The target was a bacterial addiction module antidote protein: MTSRSHDEWLREQLASDHEFMVEYLQAAFEESDTEDELLLALRAVVEAKGISKVAKTSGVKRESLSRALSPGGNPTLHTLAGVFKTLGLKISVHDAQGNDHDHPIMA

The starting binder was a nanobody, numbered sequentially along its chain: DVQLVESGGGVVQPGGSLRLSCVASGYRIILFDMGWYRQAPGKEREKVAHIAGSGDTDYADSAKGRFTISRDESKNTVYLQMNSLRPEDTAAYYCRAELPAVGRDYWGQGTLVTVSS

Structure prediction before any mutation:
Amino acid sequence: MTSRSHDEWLREQLASDHEFMVEYLQAAFEESDTEDELLLALRAVVEAKGISKVAKTSGVKRESLSRALSPGGNPTLHTLAGVFKTLGLKISVHDAQGNDHDHPIMA
Amino acid sequence: DVQLVESGGGVVQPGGSLRLSCVASGYRIILFDMGWYRQAPGKEREKVAHIAGSGDTDYADSAKGRFTISRDESKNTVYLQMNSLRPEDTAAYYCRAELPAVGRDYWGQGTLVTVSS
């Protein structure tokens, strides 16, 4: 269940809490079944940071970034790399068999 | 990988209390919108209570004033405190987690609550 105040809360967390943003994207990458689900999560982060600001810092036009992150979008690796760099993130690769998930959840 | 494990169900007399627990794994509980649902024999599953990532709560009319949803982030657990229980509260109770990042739902296997009249 979501509401306008909850959507505003999420936007604020994504914009102001770097660790929350990282965990949000990590969960999206781990739990998504489709590219559109990944684009949804990345779009939420980019919108929270400001799509015009992210586009400018990433070296792409705002309209191009907005279109790339919409349903059915197909961002280039160049665009994604620019966005991740702008967000202060690095891409890494893990074994899909779940070996990196042996650590317990902090309770 | 998200798993939800409910506990705390049982048999209780009318007017009694129970506390249900739902332990989540995989991610911190604040990444989810969490809820409790119930299903009585021969009826549709219905919402009982929700707690958003923000901590905002919402209750079905049948639960207001008697049930309290809460969470403990340090234990990655959501609770449903049920007071003033009635025979019509008899049902299987299910924990639900929604991950807003991808719009995906996860369900526990349920815990049975029986309120004997």
């Amino acid at each position: 269940m979501t509401s306008r105040s909850h959507d505003e809360w999420l936007r604020e967390q994504l914009a102001s809490d770097h660790e929350f943003m990282v965990e949000y994207l990590q969960a999206a990458f781990e739990e998504s079944d489709t590219e559109d689900e990944l684009l949804l999560a990345l779009r939420a982060v980019v919108e929270a940071k400001g799509i015009s600001k992210v586009a400018k810092t990433s070296g792409v036009k705002r309209e191009s970034l907005s279109r790339a992150l919409s349903p059915g979008g197909n961002p280039t690796l160049h665009t994604l790399a620019g966005v991740f760099k702008t967000l202060g993130l690095k891409i890494s690769v893990h074994d899909a068999q779940g070996n990196d998930h042996d650590h317990p959840i902090m309770a | 990988d998200v798993q939800l494990v409910e506990s705390g169900g049982g048999v209780v007399q009318p007017g009694g209390s129970l506390r249900l627990s739902c332990v989540a794994s995989g991610y911190r509980i604040i990444l989810f919108d969490m809820g409790w649902y119930r299903q009585a024999p021969g009826k549709e599953r219905e919402k009982v209570a929700h707690i958003a990532g923000s901590g905002d709560t919402d209750y079905a009319d049948s639960a207001k004033g008697r049930f309290t949803i809460s969470r403990d982030e340090s234990k990655n657990t959501v609770y449903l405190q049920m007071n003033s229980l009635r025979p019509e509260d008899t049902a299987a109770y299910y924990c639900r987690a929604e991950l807003p990042a991808v719009g995906r739902d996860y369900w526990g296997q349920g815990t049975l609550v029986t309120v004997s009249s």

All structures here were generated by a model, and all effects on binding were computed rather than measured.

## Mutant 1: F32L

The binder's Phe32, in CDR1, had no lasting contact with the target. Under F32L, the interface was predicted to become stronger, and this mutant became the parent. Leu32 made no stable contact either, but binder Val102 gained packing against target Glu31. The benefit may have been indirect, through the way the loops settled.

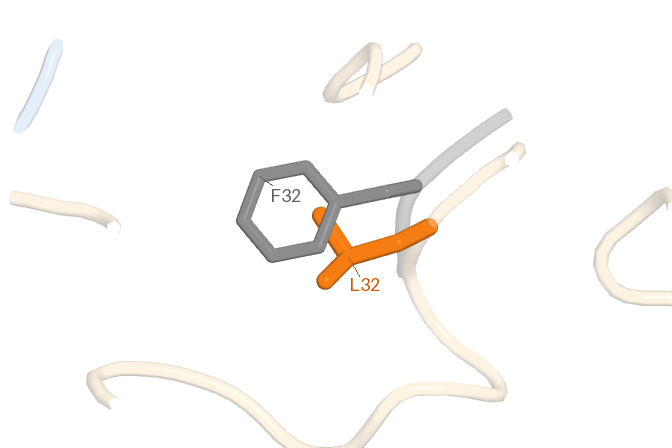
F32L, with no target residue near enough to draw; close-ups show the old side chain in gray, the new in orange and target residues in blue. Dashes in these pictures mark polar contacts in a single prediction; the text goes by what most predictions agree on, which may be fewer bonds.

## Mutant 2: Y27F/R28Y/S54G

In CDR1, Tyr27 lay against target Ala27 and Glu31 and hydrogen-bonded to the latter, while Arg28 formed a salt bridge with target Glu23. Ser54, in CDR2, touched target Trp9. With these swaps, the binder was expected to bind far less strongly, and the parent was kept. The mutant could not be placed reliably on the target. Losing the tyrosine hydroxyl and the arginine charge plausibly hurt, but the three effects could not be separated.

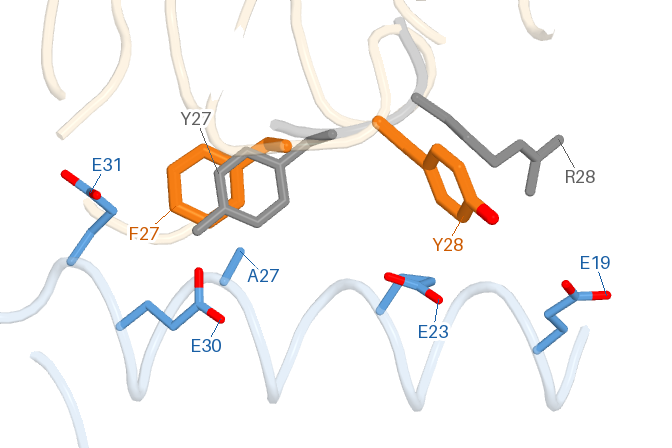
Y27F and R28Y, with target Glu19, Glu23, Ala27, Glu30 and Glu31.

## Mutant 3: I30L/A101Y/V102K

Ile30 of CDR1 rested on target Phe20. In CDR3, Ala101 touched target Tyr24 and Ala28, and Val102 touched target Ala28, Glu31, Ser32 and Glu37. The swaps gave a far poorer predicted binder than the parent and were dropped. Leu30 kept its contact, Tyr101 met target Ala27, Ala28 and Ser32 and hydrogen-bonded to the Ala27 backbone, and Lys102 only grazed target Glu37. The larger CDR3 residues may have fitted poorly against the target helix.

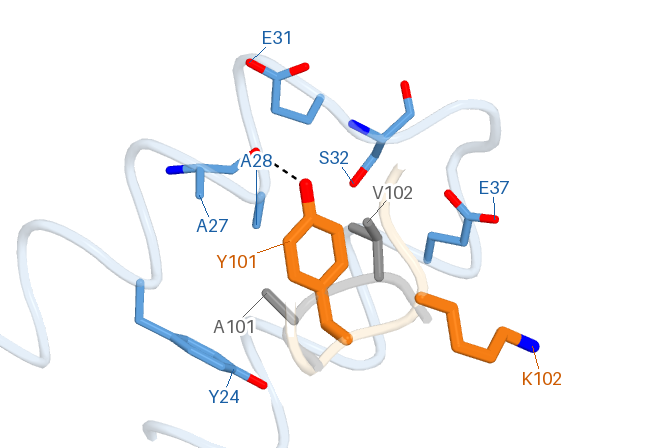
A101Y and V102K, with target Tyr24, Ala27, Ala28, Glu31, Ser32 and Glu37.

## Mutant 4: I30V

This swap shortened binder Ile30, which packed against target Phe20. It yielded a binder modelled to grip about as firmly as the parent, and was not carried forward. Val30 touched target Trp9 as well as Phe20, so the smaller hydrophobic side chain appeared sufficient for this aromatic patch.

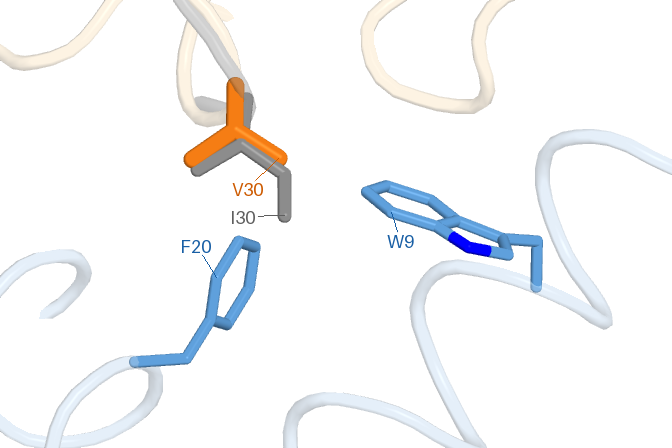
I30V, with target Trp9 and Phe20.

## Mutant 5: A52V

Ala52, in CDR2, only brushed target His6. Under A52V, the computed interface became neither clearly stronger nor weaker, and alanine stayed. Val52 packed against target Met1 and His6. Contact so near the target's N-terminus may have been too peripheral to matter.

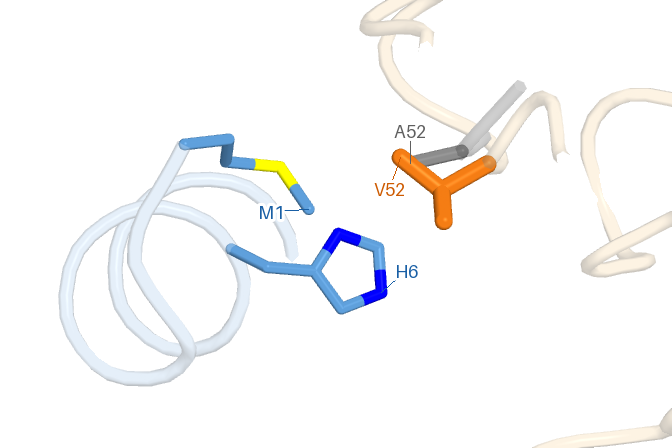
A52V, with target Met1 and His6.

## Mutant 6: V102L

Binder Val102 sat against target Ala28, Glu31, Ser32 and Glu37, around the loop between two helices. Edited by V102L, the binder was predicted to bind less strongly, so the parent stood. Leu102 touched the same residues, leaving the loss unexplained by contacts. Possibly the site preferred a side chain branched at the beta carbon, as valine is.

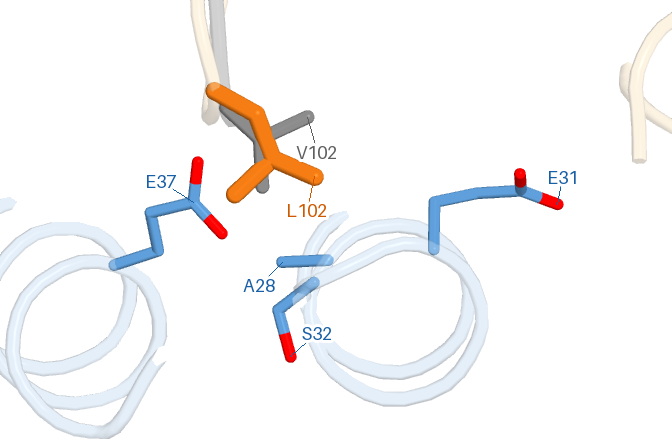
V102L, with target Ala28, Glu31, Ser32 and Glu37.

## Mutant 7: D33E/L99F/Y106V

The binder's Asp33, in CDR1, hydrogen-bonded to target His6. In CDR3, Leu99 packed against target Ala27 and Glu31, and Tyr106 hydrogen-bonded to that glutamate. The prediction was a much poorer binder than the parent, and no swap was kept. Binder Glu33 scarcely reached His6, Phe99 retained only Glu31, and Val106 had no persistent contact. The lost hydrogen bonds probably contributed, though no single swap could be blamed.

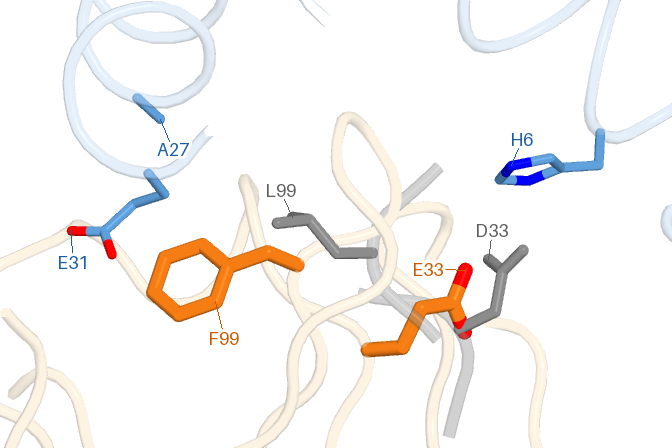
L99F and D33E, with target His6, Ala27 and Glu31.

## Mutant 8: R28H

Binder Arg28 paired its positive charge with target Glu23. R28H yielded a binder expected to hold the target less firmly than the parent, and was set aside. His28 hardly touched Glu23, although binder Ala52 gained packing against target His6. Histidine is shorter and mostly uncharged at neutral pH, which likely cost the salt bridge.

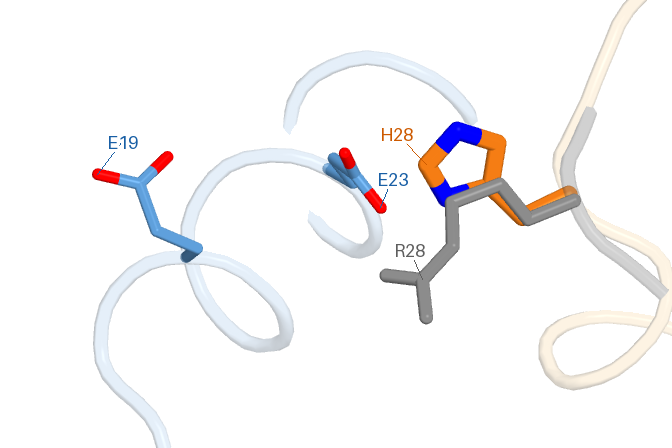
R28H, with target Glu19 and Glu23.

## Mutant 9: L99E

Leu99 of CDR3 lay across target Ala27 and Glu31. Under L99E, the interface was predicted to become far weaker, and the parent was retained. No dependable bound arrangement emerged. The likely cause was a negative charge replacing a hydrophobic side chain next to the target's own acidic Glu31.

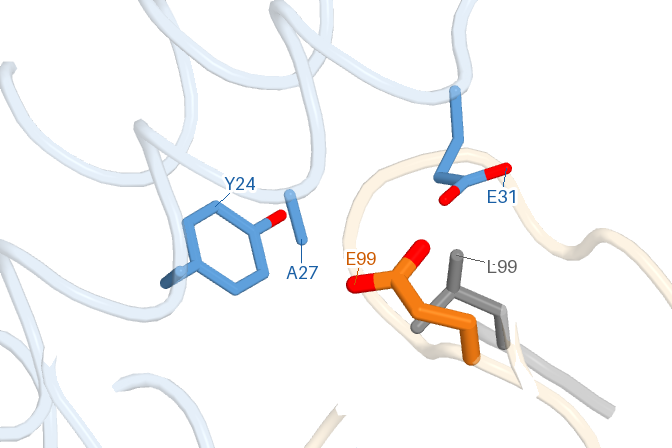
L99E, with target Tyr24, Ala27 and Glu31.

## Mutant 10: P100I

Pro100, in CDR3, made only glancing contact with target Tyr24. With P100I, the binder was predicted to bind far more strongly, and it became the parent, now carrying F32L/P100I. Ile100 packed against target His6, Trp9 and Tyr24. Its larger hydrophobic side chain probably filled space among these rings that proline had left open.

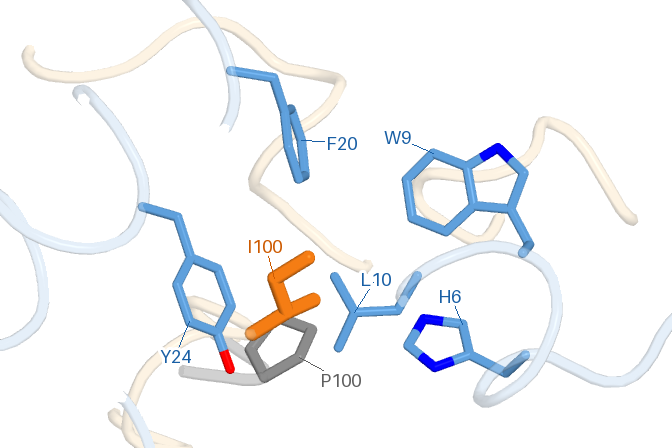
P100I, with target His6, Trp9, Leu10, Phe20 and Tyr24.

## Mutant 11: Y27G/L31V/R104S

In CDR1, Tyr27 engaged target Ala27 and Glu31, and Leu31 covered target Phe20, Glu23 and Tyr24. Arg104 of CDR3 hydrogen-bonded to the target's Glu31 backbone and formed salt bridges with target Asp33 and Glu37. The mutant was computed to be a far poorer binder than the parent and was discarded. Its position on the target was uncertain. Shrinking all three side chains presumably removed too much packing and charge pairing.

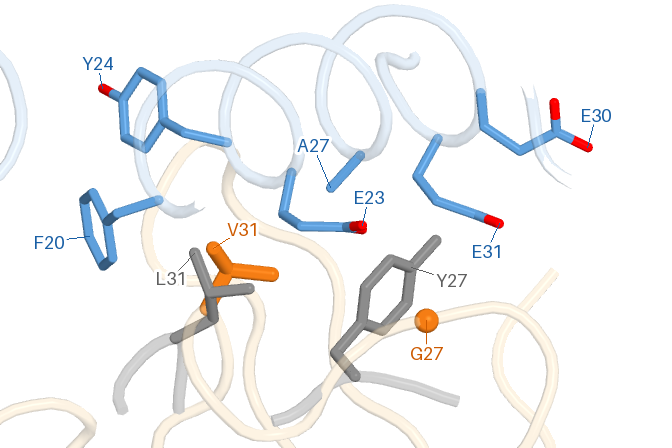
L31V and Y27G, with target Phe20, Glu23, Tyr24, Ala27, Glu30 and Glu31.

## Mutant 12: S54K/I100R/A101V

Binder Ser54 touched target Trp9, Ile100 met target His6, Trp9 and Tyr24, and Ala101 met target Tyr24 and Ala28. The swaps yielded a binder predicted to grip much less firmly, leaving the parent unchanged. Arg100 hydrogen-bonded to His6 but lost the other rings. Lys54 added a hydrogen bond to the backbone of target Arg4, and Val101 added contact with target Ala27. Elsewhere, binder Asp33 lost its bond to His6, and binder Val102 left Ala28. Placing a charge in the aromatic patch was a plausible cause, though not tested alone.

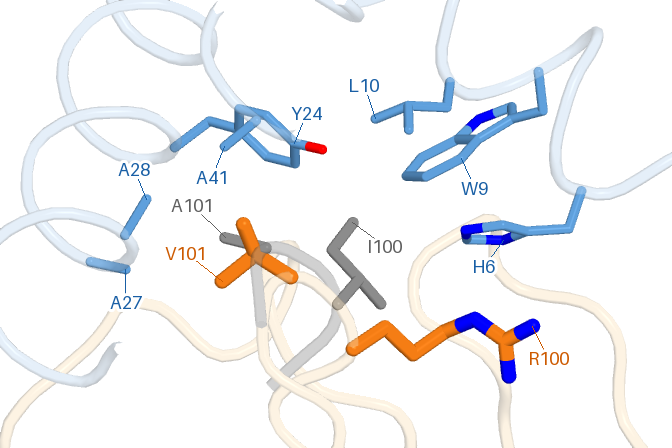
A101V and I100R, with target His6, Trp9, Leu10, Tyr24, Ala27, Ala28 and Ala41.

## Mutant 13: R28S

Binder Arg28 both packed against target Glu23 and formed a salt bridge with it. Under R28S, the modelled interface became weaker, and arginine stayed. Ser28 made only marginal contact with Glu23. As with histidine, the result suggested that this position needed reach and positive charge.

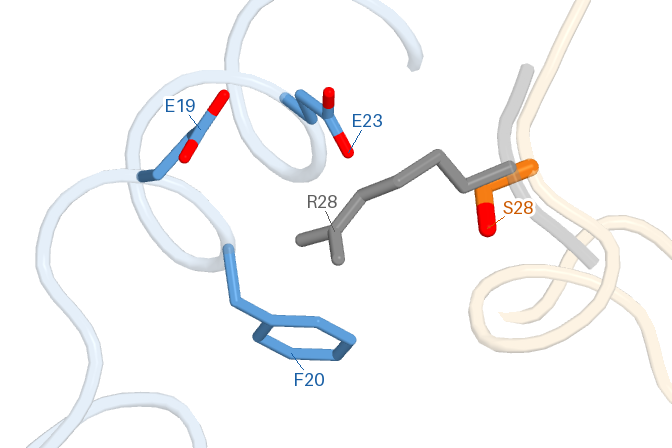
R28S, with target Glu19, Phe20 and Glu23.

## Mutant 14: V102I

In this parent, binder Val102 touched target Ala28, Glu31 and Ser32. Edited by V102I, the binder was expected to bind about as strongly, and the swap was not adopted. Ile102 kept those contacts and reached target Glu37. Its being tolerated, unlike leucine earlier, fitted a preference for beta branching.

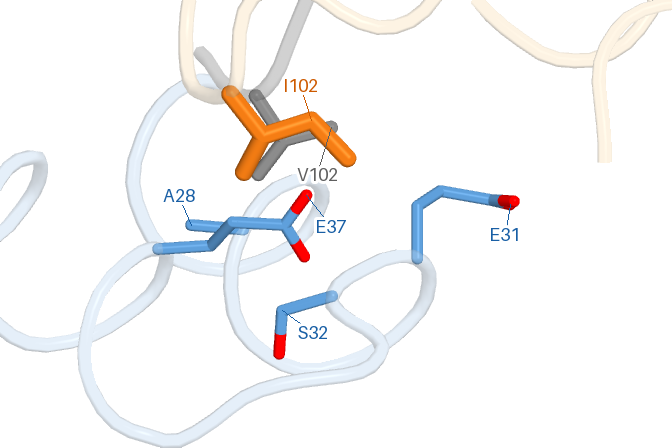
V102I, with target Ala28, Glu31, Ser32 and Glu37.

## Mutant 15: Y27H/R104S/Y106I

Binder Tyr27, Arg104 and Tyr106 all hydrogen-bonded to target Glu31, and Arg104 also paired with target Asp33 and Glu37. The swaps made for a far poorer predicted binder than the parent and were rejected. His27 preserved the tyrosine's contacts, but Ser104 merely skimmed Glu31 and Ile106 had no consistent partner. Binder Leu99 also lost target Ala27. The missing polar contacts at 104 and 106 likely outweighed the packing gained by binder Ile100 and Val102.

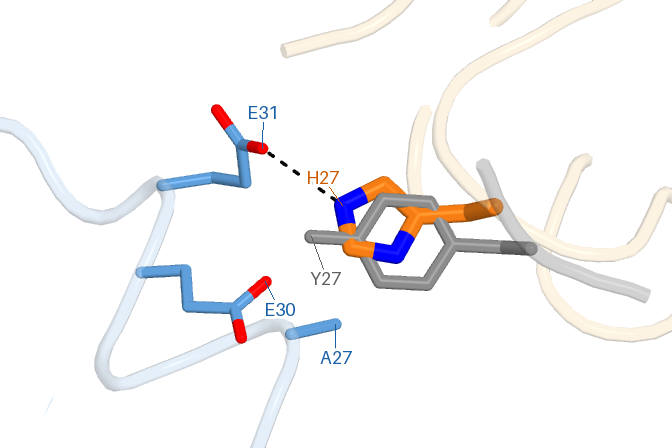
Y27H, with target Ala27, Glu30 and Glu31.

## Mutant 16: L99I/V102T/R104K

In CDR3, Leu99 touched target Ala27 and Glu31, and Val102 touched target Ala28, Glu31 and Ser32. Arg104 engaged the target's Glu31 backbone, Asp33 and Glu37. The swaps yielded a binder predicted to grip more firmly, and all three passed into the new parent. Ile99 kept only Glu31, Thr102 kept valine's contacts, and Lys104 formed salt bridges with target Glu31 and Asp33. The rearranged charge pairing may have helped while threonine preserved beta branching, but the gain could be credited only to the set.

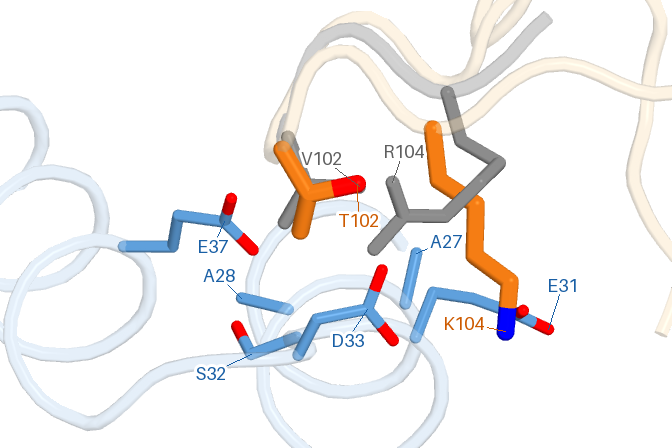
V102T and R104K, with target Ala27, Ala28, Glu31, Ser32, Asp33 and Glu37.

## Mutant 17: S54V

Ser54 of CDR2 rested against target Trp9. Under S54V, the interface was computed to become weaker, and serine was retained. Val54 still touched Trp9, so the contacts offered no explanation. A branched side chain may have suited this loop less well.

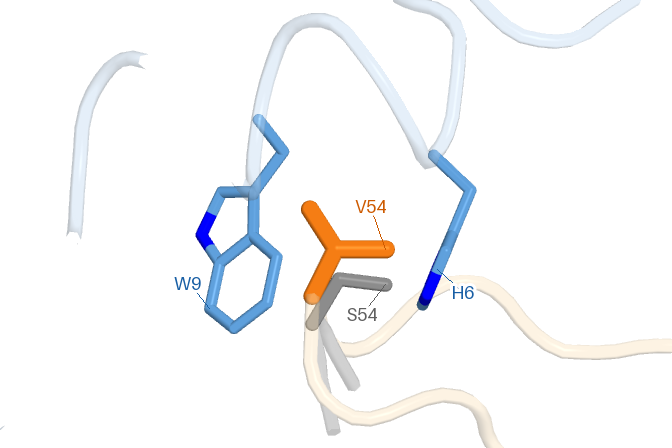
S54V, with target His6 and Trp9.

## Mutant 18: Y27S

Binder Tyr27 packed against target Ala27 and Glu31 and hydrogen-bonded to the glutamate. With Y27S, the binder was predicted to bind far less strongly, and the parent remained. Ser27 made no sustained contact, and binder Thr102 lost Glu31, although Lys104 gained packing against target Asp33. Serine kept a hydroxyl but apparently lacked the reach and surface that a ring provided.

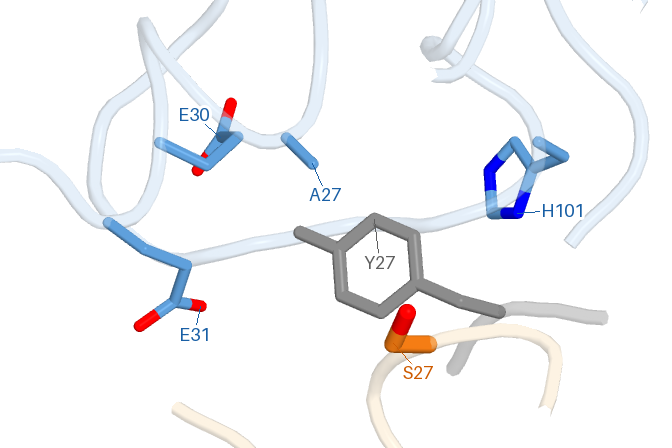
Y27S, with target Ala27, Glu30, Glu31 and His101.

## Final design

Mutant 16 was the best overall, carrying F32L/L99I/P100I/V102T/R104K. Its interface was modelled with confidence, and it was predicted to bind far more strongly than the starting nanobody.

Its sequence was: DVQLVESGGGVVQPGGSLRLSCVASGYRIILLDMGWYRQAPGKEREKVAHIAGSGDTDYADSAKGRFTISRDESKNTVYLQMNSLRPEDTAAYYCRAEIIATGKDYWGQGTLVTVSS

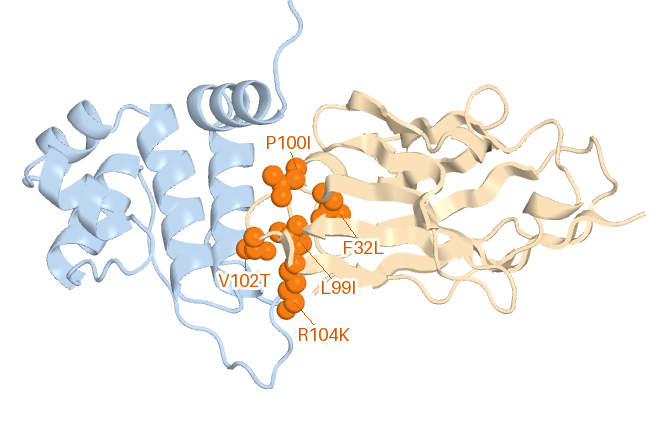
The final complex, with the target in pale blue, the binder in pale orange and side chains that differ from the start as orange spheres.

## What the predictions favored

The predictions favored hydrophobic side chains against the target's aromatic residues. Isoleucine at binder position 100 gave the largest single-swap gain and lay against target Trp9 and Leu10 in the final model. Binder Leu31 and either isoleucine or valine at 30 covered target Phe20. Leucine at binder position 32 helped without any stable contact of its own.

Against the target's acidic residues, they favored positive charges and hydrogen-bond donors. Binder Arg28 paired with target Glu23, while binder Tyr27, Lys104 and Tyr106 converged on target Glu31, with Lys104 also reaching target Asp33. The best binder also kept an aliphatic residue at 99, a beta-branched one at 102, and the small Ala101 and Ser54.

Single swaps argued against glutamate at binder position 99, serine at 27, histidine or serine at 28, leucine at 102 and valine at 54. Combined swaps suggested, less certainly, avoiding positive charge at 100 or 102, extra bulk at 101, and loss of the charge at 104 or the tyrosine at 106.